Student: The target is an HTH marR-type domain-containing protein from Oscillospiraceae: MLKVDRFGPVFKQIHDALEKNANSLLRADDLTMAQVHLLFLLEESPDGCYSLKELERRLRVAQSTMVGVVKRSAQKGFVECYGDPHDKRVKHVRITPEGRRICAAAQKHMGESEERFLKGISPAERALFLELLYKVLRNLS

The starting minibinder is: SDLSIKRLLKILKNFLEYIEELYRQGADYFTIYSAISAFKITLKAIIEEMKKNPNSSADDKREFKRILREIERVLKRNGSFGGLRRLVREFLR

Here is the predicted structure of the unmutated complex.
């Protein structure tokens, strides 16, 4: 049995609880984390559109993974795929109105969840908390 | 004890510098997104503290606006996070 000191056990408990909470939220919205990441990235783009290659690069996922996520998202009506009119090898992915709606719903639910688990921590305390967490993150990097 | 506007401005500045570093390093979308979110949270905390303390110093207000102008330039240069850019521009008005 490993001895665990001080801050490590608390970080692990927080991580496990957050993962459980996120999995519950995603199941309720019929989404995977990969789909959420895809939709968030597309929503932030100027035209709601990226090439498949750009998505792979920005999300740091393998081509086969990105193709699968896009296919499943298209099947649910969240995105549409189309070929580039000037280069058949280029595939574009665009978020649909339904994709924008589910993206907004996911953002709202994640925001509500965050307000619940940060209850009792003031805005100023949250800013300090984040700074301290980022210091720890950079020390571990 | 209680966090001051000066302390929150230091935190805001630290997140600005980190975001600049992340862009320089070519960090992935969610690494930058998370730092942007932390900047927004700190920004909102400062706004609330300034509303509670209308006597905040001219130096603090000047530093706040300087940091906001800097993040606006960073986001414009990188063509990203337009929502934060618009929020910052409205406050600087």
């Amino acid at each position: 049995m490993l001895k665990v000191d001080r801050f490590g056990p608390v970080f692990k408990q927080i991580h496990d609880a957050l993962e459980k909470n996120a999995n519950s939220l995603l199941r309720a919205d019929d989404l995977t984390m990969a789909q959420v990441h895809l939709l968030f990235l597309l929503e932030e783009s100027p035209d709601g559109c990226y090439s498949l290659k750009e998505l792979e690069r920005r999300l740091r996922v393998a081509q086969s993974t990105m193709v699968g996520v896009v296919k499943r998202s298209a099947q649910k009506g969240f995105v549409e795929c189309y070929g580039d009119p000037h280069d058949k090898r280029v595939k574009h992915v665009r978020i649909t109105p339904e994709g924008r709606r589910i993206c907004a719903a996911a953002q709202k639910h994640m925001g509500e969840s965050e307000e619940r688990f940060l209850k009792g921590i003031s805005p100023a305390e949250r800013a300090l908390f984040l700074e301290l967490l980022y210091k720890v993150l950079r020390n571990l990097s | 004890s209680d966090l001051s506007i000066k302390r929150l401005l230091k935190i805001l500045k630290n997140f600005l510098e980190y975001i600049e570093e992340l862009y320089r390093q070519g960090a992935d979308y969610f690494t930058i997104y998370s730092a942007i979110s932390a900047f927004k949270i700190t920004l909102k905390a400062i706004i609330e503290e300034m509303k509670k303390n209308p006597n905040s110093s001219a130096d603090d207000k000047r530093e706040f606006k300087r940091i906001l102008r800097e993040i606006e330039r960073v986001l414009k240069r990188n063509g990203s996070f337009g929502g934060l850019r618009r929020l910052v521009r409205e406050f600087l008005r």

How does it sit?

Tutor: Binder helices 1 and 2 lie against the target helix running through P123 and Y134. The start of helix 2 and nearby loops meet a second target patch around F40, E44 and R60. All structures and binding effects here are computed, not measured.

Student: Take the binder swaps L3V/I11D. L3 touches target A124 and L128, and I11 touches L128 and E131. Does this variant bind more or less avidly?

Tutor: Far less avidly, by prediction. V3 keeps both contacts, but D11 leaves L128 and puts negative charge beside E131, probably repelling it. Binder N14 loses its hydrogen bond to E131.

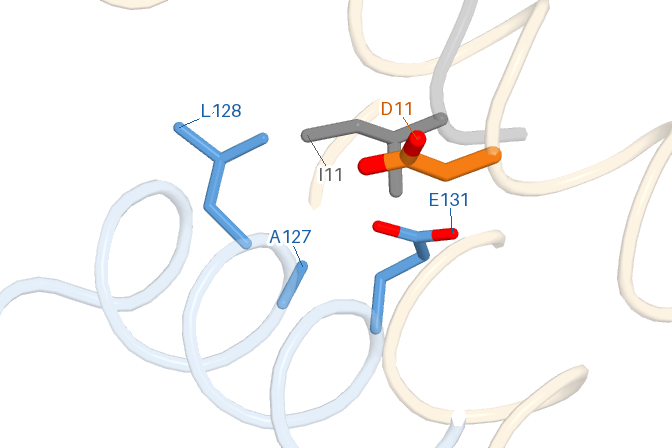
I11D beside target A127, L128 and E131, with the old side chain gray, the new one orange and target residues blue. In every panel, a dashed line is a polar contact in that particular model; only those that persist from model to model count as bonds in the text.

Student: Y29 rests against target L41 and E44, and A45 against P123. Is Y29I/A45G worth pursuing?

Tutor: No, predicted binding is weaker. I29 keeps L41 but loses E44, and G45 only grazes P123 and A124. Both swaps remove packing surface, so either could be responsible.

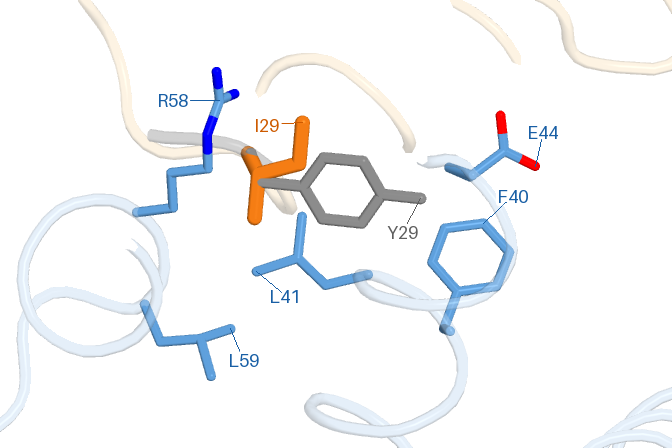
Y29I with target F40, L41, E44, R58 and L59.

Student: I11N/Y29N replaces the residues touching target L128/E131 and L41/E44, respectively. Does it gain or lose affinity?

Tutor: It loses a great deal in the model. N11 hydrogen-bonds to E131 but leaves L128, binder N14 loses its bond, and N29 hardly reaches the target. A new polar contact apparently cannot replace the hydrophobic packing.

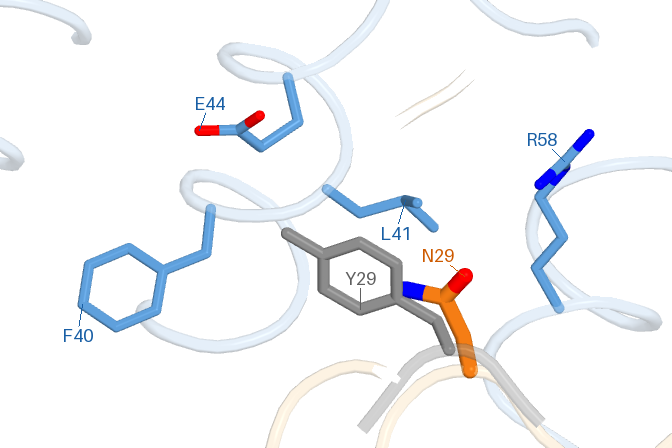
Y29N with target F40, L41, E44 and R58.

Student: A38, in helix 2, just brushes target L130 and Y134. Can A38K out-bind the current lead?

Tutor: No, it is predicted to fall far short, and no reliable placement emerges. A long, charged lysine may not fit against these hydrophobic residues.

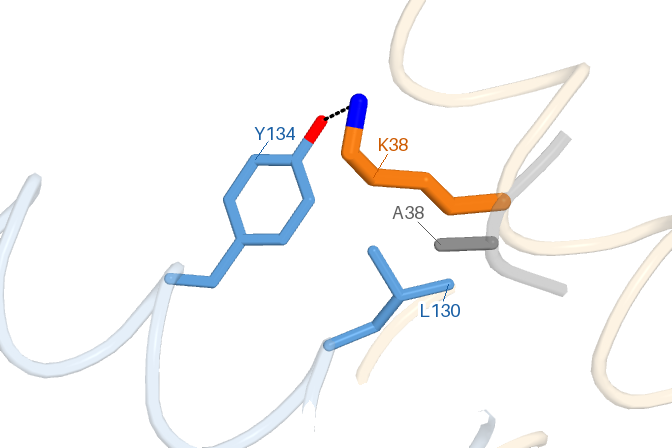
A38K with target L130 and Y134.

Student: A45 meets target P123, and loop residue F81 meets E44. Is A45L/F81L affinity-enhancing, affinity-reducing or neutral?

Tutor: Affinity-reducing, as modelled. L45 adds A124, but L81 nearly leaves E44, and binder L8, I11 and T42 each lose a contact. Leucine may prop the helices apart, though the swaps cannot be separated.

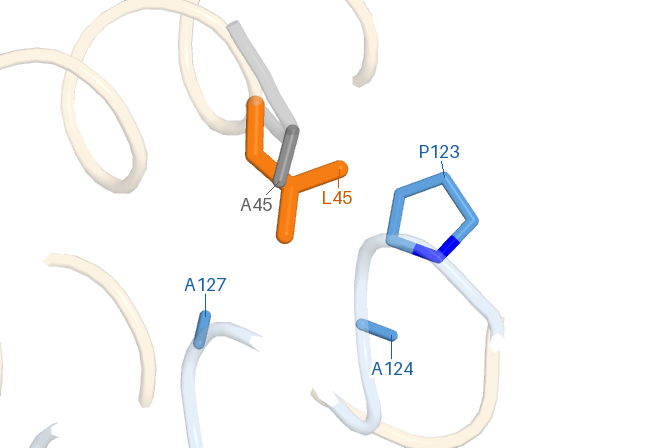
A45L with target P123, A124 and A127.

Student: T42 sits against target A127, and E49 skims A124. Up, down or flat for T42P/E49L?

Tutor: Predicted binding goes sharply down. P42 hardly touches A127, L49 finds no lasting partner, and binder A35 loses its backbone hydrogen bond to target Y134. A mid-helix proline plausibly distorts helix 2.

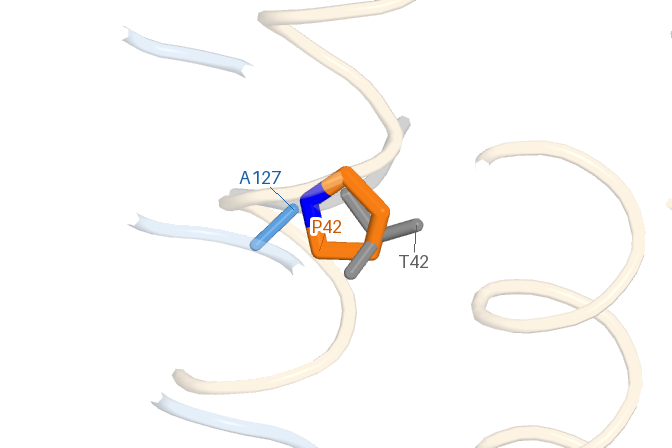
T42P with target A127.

Student: L3 covers target A124 and L128, while Y33 grazes F40. Is L3P/Y33P more or less avid?

Tutor: Less avid, computationally. P3 retains both contacts, while P33 has no stable one. Binder D2 now hydrogen-bonds to target S122 but approaches the like-charged E125. That repulsion, or proline straining helix 2, could explain the drop.

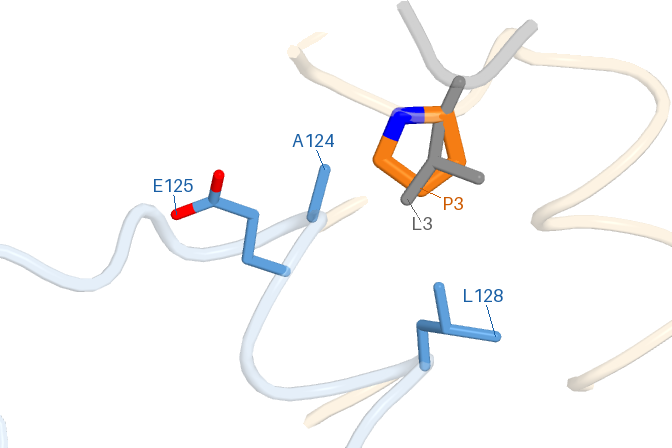
L3P with target A124, E125 and L128.

Student: In helix 1, L8 touches target A124, and Y18 touches Y134 and R138. Is L8I/Y18F worth pursuing?

Tutor: No, it is expected to bind much worse. The binder has no dependable modelled position, so contacts cannot explain why these conservative swaps cost so much.

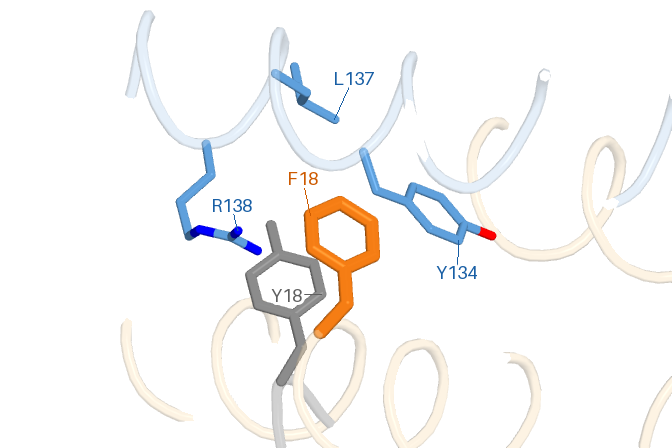
Y18F with target Y134, L137 and R138.

Student: L3 contacts target A124 and L128, and F30 contacts H37, F40 and L59. Does L3V/F30Y gain or lose affinity?

Tutor: Neither; predicted affinity is about the same. V3 keeps only A124 and Y30 only H37, so the missing contacts seem dispensable. This also points toward I11D as the problem in L3V/I11D.

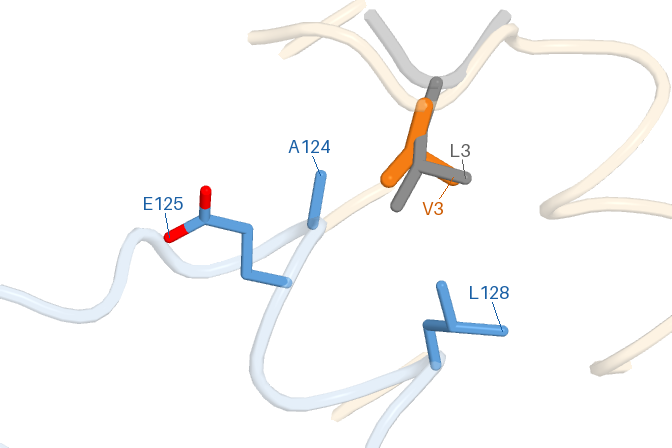
L3V with target A124, E125 and L128.

Student: F30M/A38T alters that same phenylalanine and the alanine brushing target L130 and Y134. Can it out-bind the current lead?

Tutor: No, they roughly tie in the prediction. M30 keeps only H37, while T38 settles against L130 and Y134. Binder Y29 gains contacts, but S34 and A35 lose their backbone bonds to target Y134. Gains and losses may cancel.

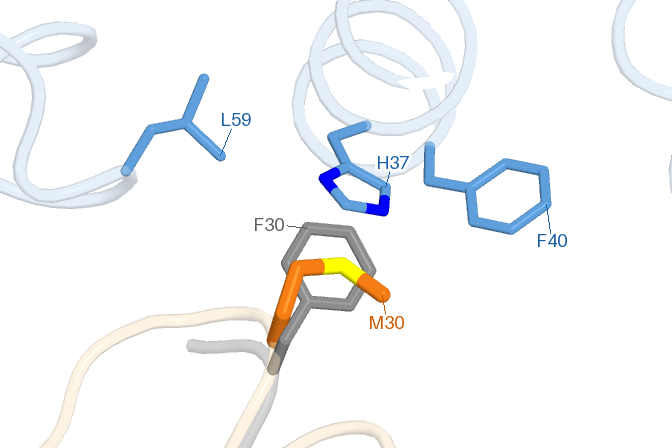
F30M with target H37, F40 and L59.

Student: I41 leans on target L130, and F81 on E44. How would you classify I41F/F81Y?

Tutor: As reducing predicted affinity. F41 spreads over P123, R126, A127 and L130, and Y81 keeps E44, though binder Y29 loses it. The contacts give no clear explanation, and touching more residues need not mean fitting better.

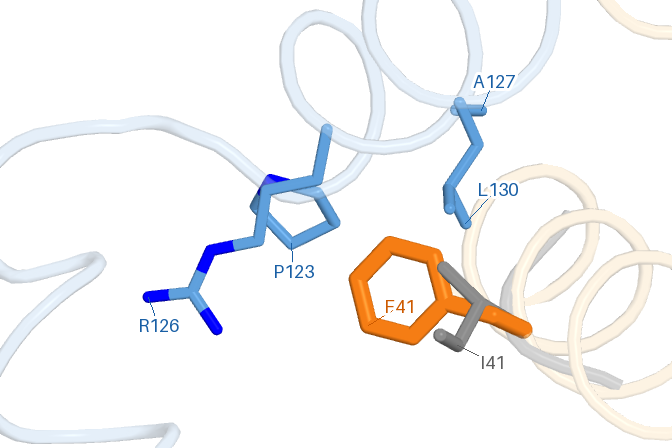
I41F with target P123, R126, A127 and L130.

Student: L8 lies against target A124. Up, down or flat for L8R?

Tutor: Far down, the model says. R8 still reaches A124, but binder I11 loses target L128, N14 its bond to E131, and Y29 its contact with E44. Since the L8I variant also fares badly, leucine's particular shape may help seat helix 1.

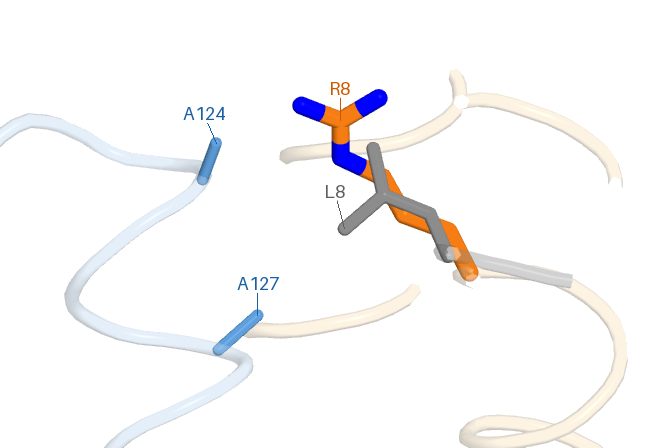
L8R with target A124 and A127.

Student: A45 faces target P123. Does A45Y bind more or less avidly?

Tutor: Less avidly, in the prediction. Y45 adds A127, but binder L8, I11 and F15 lose target A124, L128 and E131, respectively. This resembles the leucine variant, suggesting that bulk here displaces helix 1.

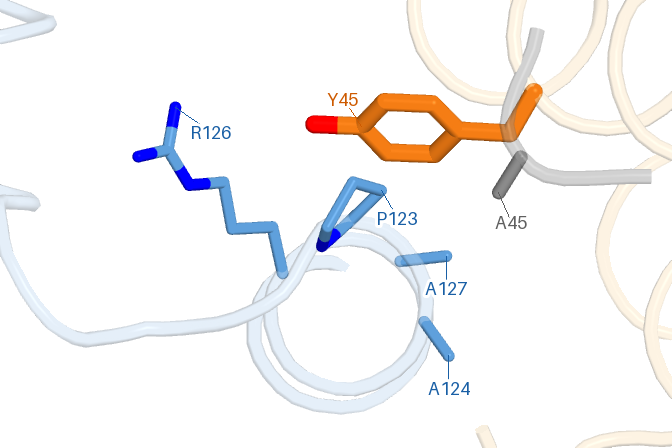
A45Y with target P123, A124, R126 and A127.

Student: D28, in the loop before helix 2, touches target R60. Is D28P worth pursuing?

Tutor: Yes, predicted binding improves, and it becomes the current lead. P28 still touches R60. Binder Y29 and Y33 now rest on target F40, with Y29 hydrogen-bonding to its backbone, although Y18 loses R138. Proline may stiffen the loop and position the start of the helix.

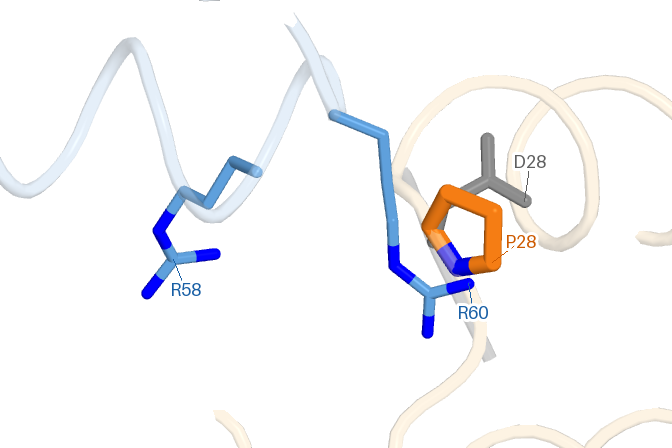
D28P with target R58 and R60.

Student: With P28 retained, consider A45G/G79A. A45 meets target P123, and loop residue G79 skims P46. Gain or loss?

Tutor: A predicted loss against the current lead. G45 only brushes P123 and A124, and A79 has no consistent contact, though binder E49 gains A124. Both G45 variants decline, perhaps because alanine's methyl supports packing and the helix, but neither isolates that swap.

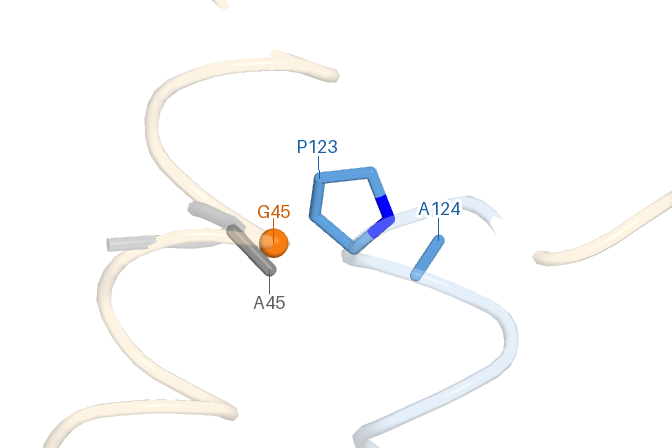
A45G with target P123 and A124.

Student: In the current lead, Y29 touches target F40, L41, E44, R58 and L59, hydrogen-bonding to the backbones of F40 and R58. F30 touches H37. Can Y29F/F30M out-bind it?

Tutor: Yes, by prediction it can, and both swaps are kept. F29 gives up the F40 hydrogen bond but retains the packing and the backbone bond to R58. M30 touches H37 and F40, while binder F81 loses a backbone bond to target E44. The ring seems to matter more than its hydroxyl, and flexible methionine may fit better beside it, but neither swap earns separate credit.

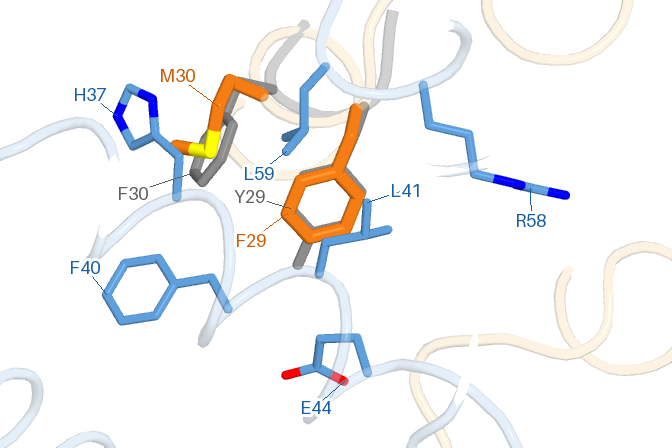
Y29F/F30M with target H37, F40, L41, E44, R58 and L59.

Student: Which design is best overall?

Tutor: D28P/Y29F/F30M, with a confidently modelled interface and predicted binding far better than the start: SDLSIKRLLKILKNFLEYIEELYRQGAPFMTIYSAISAFKITLKAIIEEMKKNPNSSADDKREFKRILREIERVLKRNGSFGGLRRLVREFLR

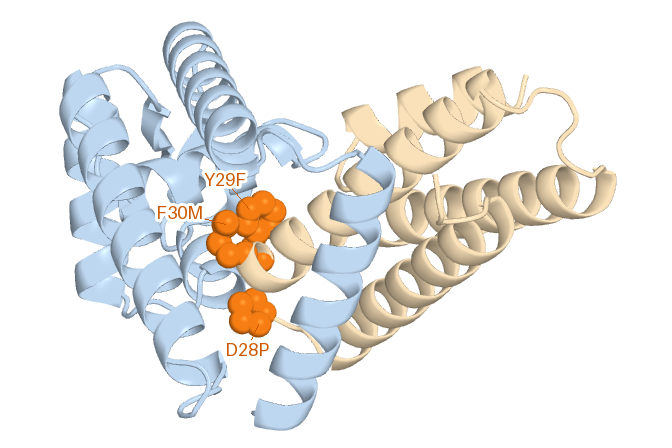
The whole final complex, with the target pale blue, the binder pale orange and side chains that differ from the start as orange spheres.

Student: What does this target want from a binder?

Tutor: Along the target helix from P123 to Y134, the predictions favor the original, largely hydrophobic face: binder L8, I11, F15, Y18, I41 and T42, with N14 hydrogen-bonding to target E131. Binder position 45 seems best as alanine, while 38 appears to tolerate threonine and 3 valine.

At the target patch around F40, they favor binder proline at 28 and an aromatic ring at 29, best as phenylalanine paired with methionine at 30.

They disfavor long positive side chains at binder positions 8 and 38, and bulk at 45. From combined swaps, and so less certainly, they also argue against small polar or acidic residues at 11, glycine at 45, and proline inside helix 2.